The target was a BclA C-terminal domain-containing protein.

Target sequence: MIYIQDNNEIRKKEIMSMALDIIFPYRLTGPTGPTGSTGLTGSTGSTGSTGPTGSTGSIVTTNSMFANNTSGGPVSVILGGTNIPLSNNQSLGNFTVNASNDVFTIPVTGRYHLTYQVNTTTALLAGTRLLLNASTPIPGSIFSPALSTSNYSNNLITNLNAGNTISLQLFGILSVVNLVGGGSTGASLTIIRID

Starting minibinder sequence: DEFSFKNMSLEDLNKFSEIAEKKLEEEIEESEEGGEEAYDRFMDSLIFMLDFFLKLKNGEASFDDLTDEELDKLYEQYLFIKSAFEELKKQ

Here is the predicted structure of the unmutated complex.
Amino acid sequence: MIYIQDNNEIRKKEIMSMALDIIFPYRLTGPTGPTGSTGLTGSTGSTGSTGPTGSTGSIVTTNSMFANNTSGGPVSVILGGTNIPLSNNQSLGNFTVNASNDVFTIPVTGRYHLTYQVNTTTALLAGTRLLLNASTPIPGSIFSPALSTSNYSNNLITNLNAGNTISLQLFGILSVVNLVGGGSTGASLTIIRID
Amino acid sequence: DEFSFKNMSLEDLNKFSEIAEKKLEEEIEESEEGGEEAYDRFMDSLIFMLDFFLKLKNGEASFDDLTDEELDKLYEQYLFIKSAFEELKKQ
Repeated sequence: MIYIQDNNEIRKKEIMSMALDIIFPYRLTGPTGPTGSTGLTGSTGSTGSTGPTGSTGSIVTTNSMFANNTSGGPVSVILGGTNIPLSNNQSLGNFTVNASNDVFTIPVTGRYHLTYQVNTTTALLAGTRLLLNASTPIPGSIFSPALSTSNYSNNLITNLNAGNTISLQLFGILSVVNLVGGGSTGASLTIIRID
Repeated sequence: DEFSFKNMSLEDLNKFSEIAEKKLEEEIEESEEGGEEAYDRFMDSLIFMLDFFLKLKNGEASFDDLTDEELDKLYEQYLFIKSAFEELKKQ
């Protein structure tokens, strides 16, 4: 029989062992950043949720969001990637966010402009990306830096459906990444419906 | 056990990252093809592995669906991570 088949089965078993150790109920503490995000649930969606009838200008002003992280601190990067909490300066419009402030829900189907930035004080083998529905990296959202960088950014336009979720994620080898903080922007996400 | 990432402290994760970065820098410096090509190939394989692991976690992928080339990419990353982890354990 074929030596290749036996060797490949050994390799698969070795990789599987590592995967099981890393990706299933594996918890690392996130940034030590703020928790003041819970007030957002009271302010989102209750007002200005629909574009006003007879609007003369911005048709999609309520279908936009901004959120950032200004507290900074360590983020534990796991091999599946780690969502960055964006608990600060939230302006969500019709978007909603989960309790951890790291998953944002698209309010209406449309074509969206997405932009993000991430600023770190440690330069690591890390990249940034946007995840669609917790599992799918959005094509064109990946920023894979050269060997070392402290600034990550990207922007793109894509079609999204109501109920889709978006997360800003650090990915890389298991590490701790320190976001810029102290009132300065360590990470930000802006999503604007353009049609 | 041979891999025990789930019990690593934040300090251990930080040391692991430093070891891994140093190992990659050494591989890039030793590359016969050029540093940028070696780095790009490493990052492409890492991204592939991370996407595959995400799909495994969500039940959307199987090792049985991998081509030989895809398995080689995963195995190169496995060996790199294993080497960095073994070096961490010596400290």

All structures and binding outcomes described here are computational predictions, and none was measured in an experiment.

## Variant 1: Asn14Trp

The starting design served as the template, the best design so far against which a variant was judged. Its Asn14, in helix 1, only grazed target Val176 and was swapped for tryptophan. The swap was predicted to be neutral and was not kept.

The indole packed against Val176, but binder Leu24 and Leu46 lost their contacts with target Leu125 and Gly172, respectively. Those losses may have offset the added packing.

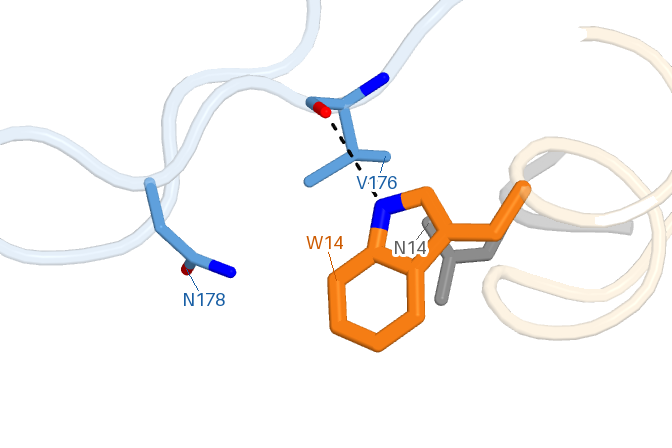
Asn14Trp beside target Val176 and Asn178, with the old side chain in gray, the new one in orange and target residues in blue. Each close-up shows one of several predicted models, with close polar atoms joined by dashes; some don't hold up in repeat predictions, and the text doesn't count them.

## Variant 2: Phe3Ile

Phe3, in the binder's N-terminal loop, rested against Met18 on a target helix. Replacing it with isoleucine was predicted to be neutral, so the template stood.

Ile3 still reached Met18, suggesting that this contact did not need an aromatic ring. Elsewhere, binder Glu21 left target Leu125 and binder Asp51 lost its salt bridge to target Arg129, at no evident net cost.

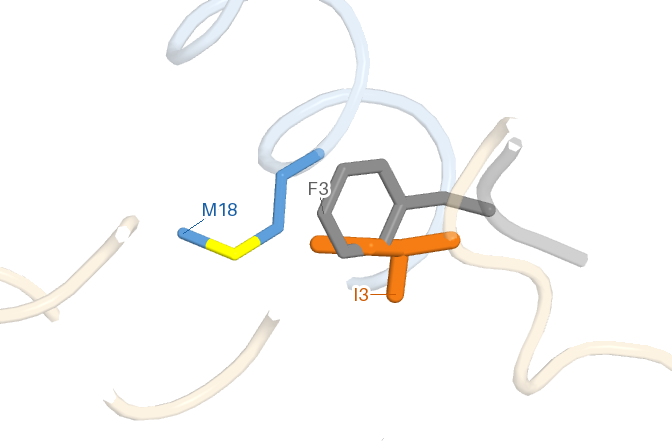
Phe3Ile near target Met18, with the old binder superimposed on the new pose.

## Variant 3: Leu50Asn

Leu50, in helix 2, lay against target Leu79 and Phe171 and was swapped for the smaller, polar asparagine. This was predicted to be strongly beneficial, and the variant became the template.

Asn50 retained both contacts, also packed against target Gly80 and Gly172, and hydrogen-bonded to the backbones of these loop glycines. Despite its hydrophobic neighbors, the site offered polar backbone groups that an amide can satisfy and leucine cannot, which probably explains the gain. Nearby, binder Met49 picked up target Met18 and binder Leu54 picked up target Ser135. In helix 1, binder Glu21 and Leu24 came off target Leu125, with Leu24 meeting target Leu147 instead.

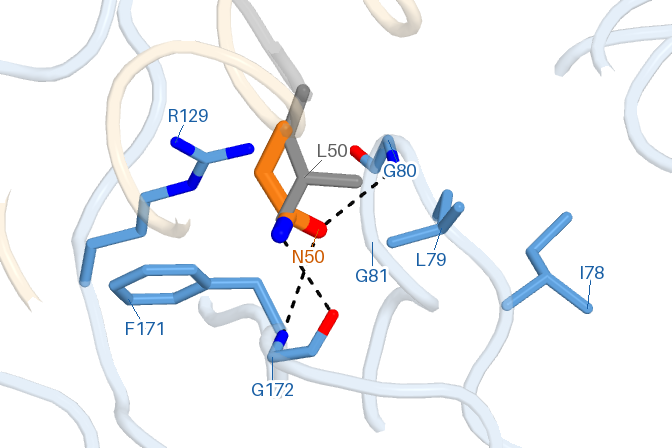
Leu50Asn among target Leu79, Gly80, Phe171 and Gly172.

## Variant 4: Leu46Ser

One helical turn from Asn50, binder Leu46 packed against target Pro145 and Gly172. Serine in its place was predicted to be deleterious and was not adopted.

Ser46 made only glancing contact with target Pro145, Gly172 and Ile173. The short side chain probably left this space underfilled, with no hydrogen bond to the target in return. A new contact between binder Lys6 and target Asp21 apparently did not compensate.

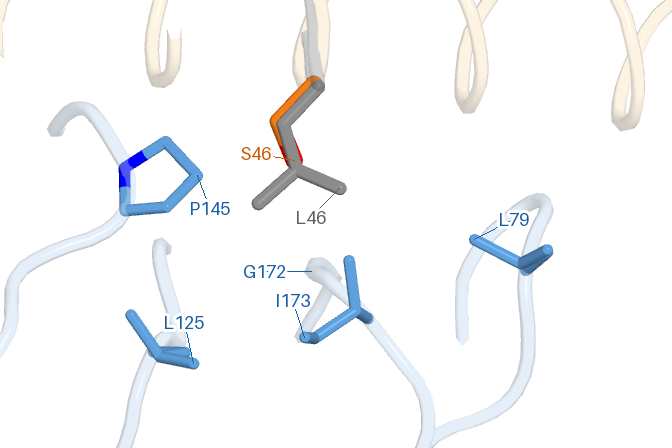
Leu46Ser near target Pro145, Gly172 and Ile173.

## Variant 5: Lys57Met

Lys57, farther along helix 2, leaned on target Ile23 and was exchanged for methionine, which is similarly long but uncharged. The prediction was deleterious, and the lysine stayed.

Met57 touched Ile23 and also target Gly80. However, the adjacent binder Asn58 lost its hydrogen bond to target Ser135 and merely packed against it. That bond may have been worth more than the extra nonpolar contact.

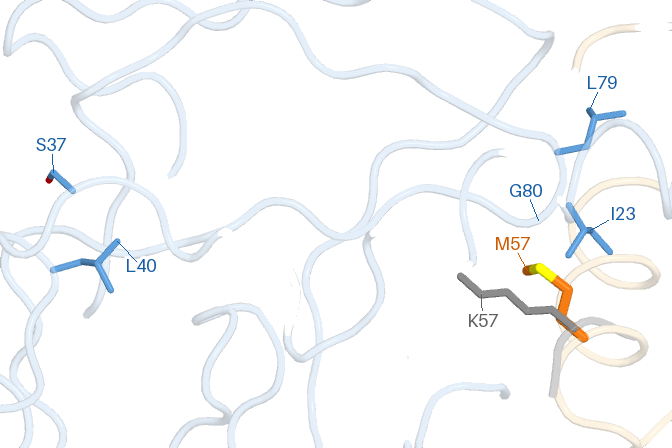
Lys57Met beside target Ile23, Leu79 and Gly80.

## Variant 6: Glu2Arg

Glu2, in the binder's N-terminal loop, had no stable contact with the target. Reversing its charge with arginine was predicted to be neutral, leaving the template unchanged.

Arg2 found no lasting partner either. A charge on a loose terminus probably faces mostly water and has little influence on the interface.

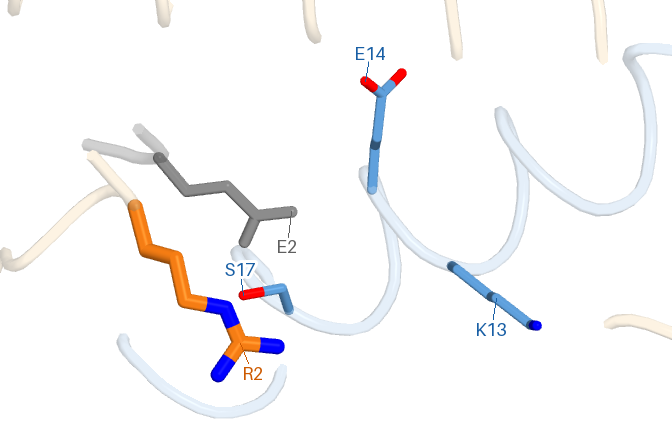
Glu2Arg with target Lys13, Glu14 and Ser17.

## Variant 7: Glu25Leu

Glu25, in helix 1, sat against Leu147 in a target loop and was swapped for leucine. The change was predicted to be beneficial, and this variant, which also carried Asn50, became the template.

Leu25 packed on the same target leucine, and binder Lys6 gained a contact with target Asp21. The likely advantage was a better chemical match: two leucines can bury nonpolar surface together, whereas a carboxylate is costly to shield from water.

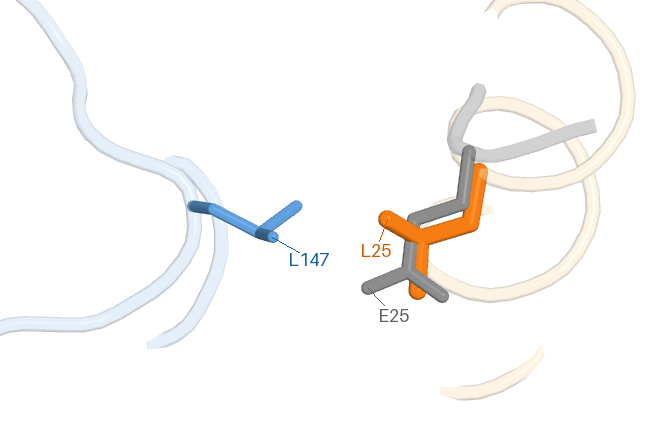
Glu25Leu next to target Leu147.

## Variant 8: Tyr75Val

Tyr75, in helix 3, lay along a target helix, packing on Arg11 and Ile15 and hydrogen-bonding to Glu14. Shortening it to valine was predicted to be neutral, and the swap was not carried forward.

Val75 reached only Arg11. Binder Tyr78 formed a hydrogen bond to target Glu14, which may have covered part of the loss. Target Arg11 also lost its salt bridge with binder Asp72 and ended up near the like charge of binder Lys82, so the contacts alone did not fully explain the tolerance.

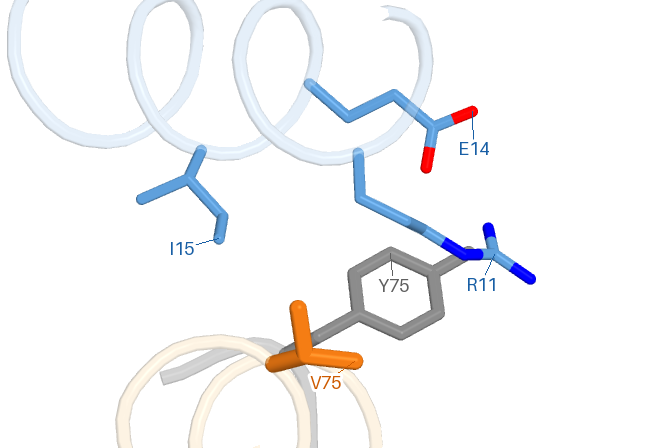
Tyr75Val facing target Arg11, Glu14 and Ile15.

## Variant 9: Leu13Ala

Leu13, in helix 1, was nestled among target Ser76, Leu174, Ser175 and Val176. Trimming it to alanine was predicted to be strongly deleterious, so the template kept its leucine.

Ala13 touched only Val176. Other binder residues let go of the target too: Phe5 of Met18, Lys6 of Asp21 and Asn14 of Val176, although binder Phe80 gained target Ile173. Leu13 appeared to be an anchor whose bulk both filled this site and seated the binder's N-terminal region.

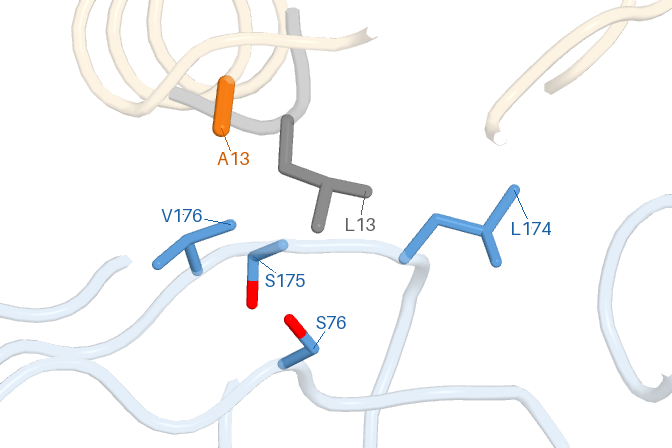
Leu13Ala against target Ser76, Leu174, Ser175 and Val176.

## Variant 10: Tyr75Glu

Binder Tyr75, still contacting target Arg11, Glu14 and Ile15, was this time swapped for glutamate. The outcome was predicted to be neutral, and tyrosine remained in the template.

Glu75 packed on Arg11 and formed a salt bridge with it, but gave up Glu14 and Ile15. Binder Leu71 also reached Arg11. Since valine was tolerated without any such bridge, this position probably contributed little that depended on a particular side chain.

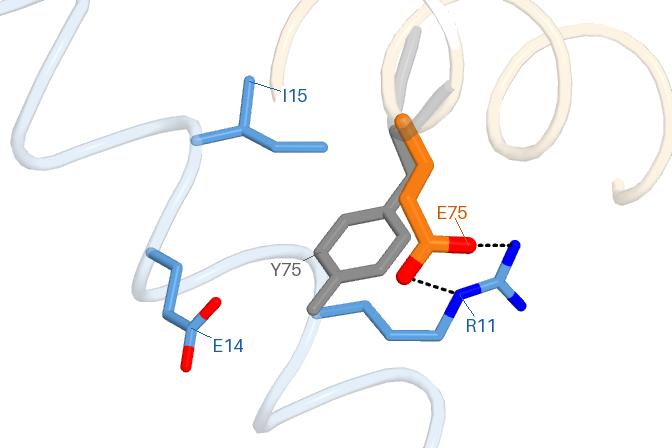
Tyr75Glu alongside target Arg11, Glu14 and Ile15.

## Variant 11: Phe53Met

Phe53, in helix 2, covered a hydrophobic patch formed by target Ile15, Met18, Ala19, Ile23 and Leu79. Methionine here was predicted to be neutral and was not retained.

Met53 held on to Ala19, Ile23 and Leu79, and traded Ile15 and Met18 for target Ile22. A flexible nonpolar chain seemed able to cover the patch about as well as a ring.

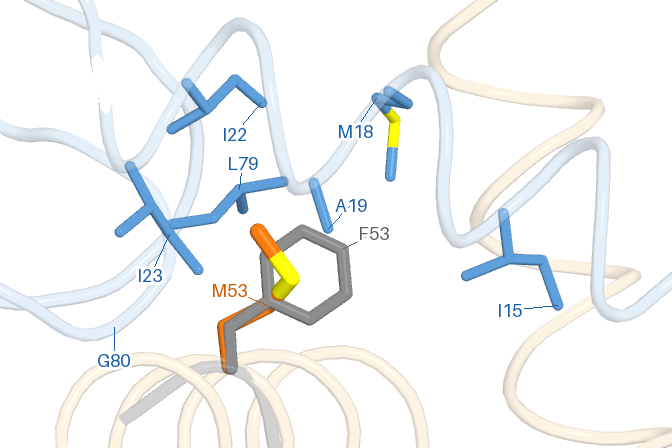
Phe53Met over target Ile15, Met18, Ala19, Ile22, Ile23 and Leu79.

## Variant 12: Lys57Glu

Binder Lys57, which rested on target Ile23, was swapped for the oppositely charged glutamate. This variant was predicted to be deleterious and was set aside.

Glu57 kept the Ile23 contact and added packing and a salt bridge with target Arg27. As with methionine, though, binder Asn58 lost its hydrogen bond to target Ser135. That shared loss suggested that lysine helped preserve the local geometry, and that a new contact at position 57 did not make up for disturbing it.

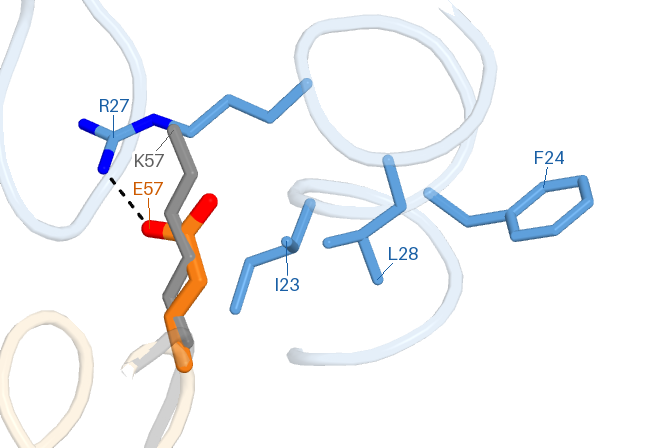
Lys57Glu near target Ile23 and Arg27.

## Variant 13: Glu21Val

Binder Glu21, in helix 1, touched target Leu124 and Leu147 and was replaced by valine. Predicted to be neutral, the swap left the template as it was.

Val21 stayed on Leu124 and exchanged Leu147 for target Leu125. Its nonpolar character suited these leucines, but its shorter reach and weaker helix preference may have canceled any benefit.

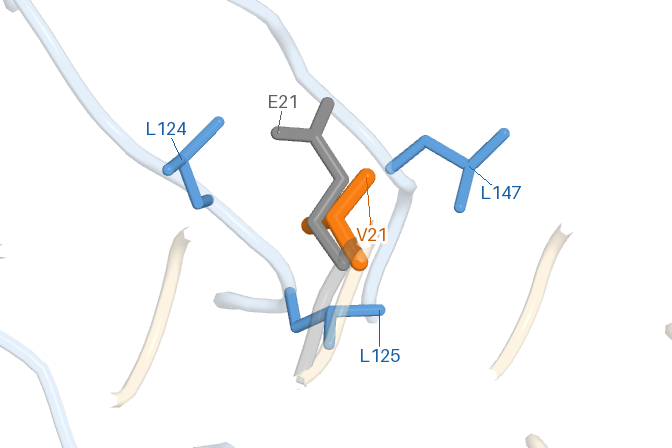
Glu21Val among target Leu124, Leu125 and Leu147.

## Variant 14: Tyr39Lys

Tyr39, in helix 2, hydrogen-bonded to the backbone of target Leu147. A swap to lysine was predicted to be deleterious, and the template was retained.

Lys39 only brushed Leu147 and made no such bond. Binder Met43 and Phe80 gained packing on target Leu147 and Ile173, respectively, but apparently not enough. The rigid tyrosine probably held its hydroxyl at the backbone in a way that a flexible lysine could not copy.

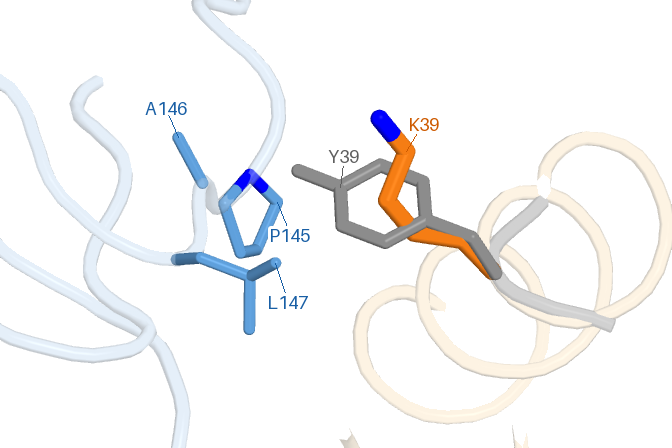
Tyr39Lys beside target Pro145, Ala146 and Leu147.

## Variant 15: Leu54Glu

Leu54, one turn beyond Asn50 in helix 2, packed against target Gly80, Leu131 and Ser135. Glutamate at this position was predicted to be strongly deleterious and was not kept.

Glu54 still touched Gly80 and Leu131 and hydrogen-bonded to target Gln169, but it lost Ser135. The hydrogen bond from binder Asn58 to Ser135 disappeared as well, and binder Phe80 replaced Phe16 on target Ile173. Partly burying a charge beside Leu131 probably cost more than the new bond returned.

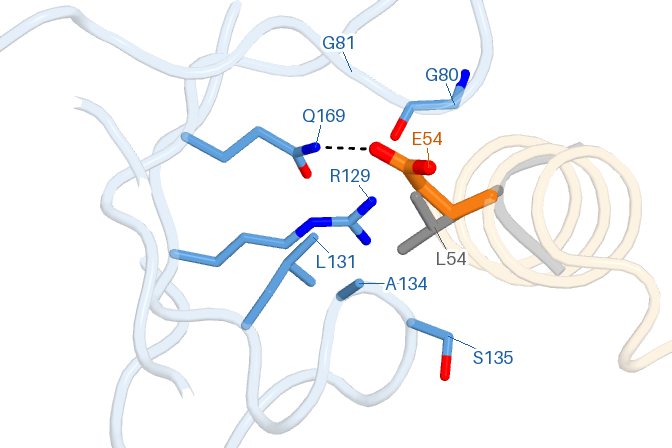
Leu54Glu among target Gly80, Leu131, Ser135 and Gln169.

## Final design

The best design overall combined Leu50Asn and Glu25Leu. Together they were predicted to be strongly beneficial relative to the start, and the interface was modelled with confidence.

Final minibinder sequence: DEFSFKNMSLEDLNKFSEIAEKKLLEEIEESEEGGEEAYDRFMDSLIFMNDFFLKLKNGEASFDDLTDEELDKLYEQYLFIKSAFEELKKQ

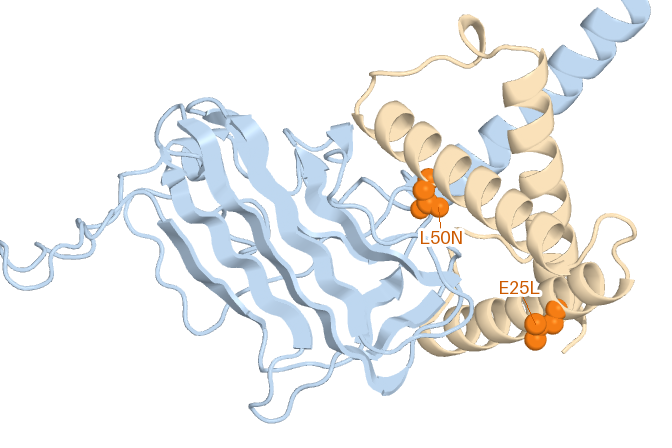
The final complex, with the target in pale blue, the binder in pale orange and the side chains that differ from the start as orange spheres.

## What the predictions favor

The predictions favored a largely hydrophobic interface with well-placed hydrogen bonds. On the polar side, the target preferred an amide at binder position 50 for the backbones of its Gly80 and Gly172, and tyrosine at 39 for the backbone of its Leu147. Lysine at 57 was also favored, possibly because it preserved the bond between binder Asn58 and target Ser135.

On the nonpolar side, leucine was preferred at binder position 13 against target Leu174 and Val176, at 46 against target Pro145 and Gly172, at 54 against target Leu131, and at 25 against target Leu147. Position 53 accepted either phenylalanine or methionine, and positions 2, 3, 14, 21 and 75 tolerated the swaps tried without gaining from them.

The changes to avoid were shrinking binder Leu13 or Leu46, placing an acid at 54, and giving up Tyr39 or Lys57. An added salt bridge or hydrophobic contact did not by itself ensure better predicted binding, particularly when an existing hydrogen bond was lost with it.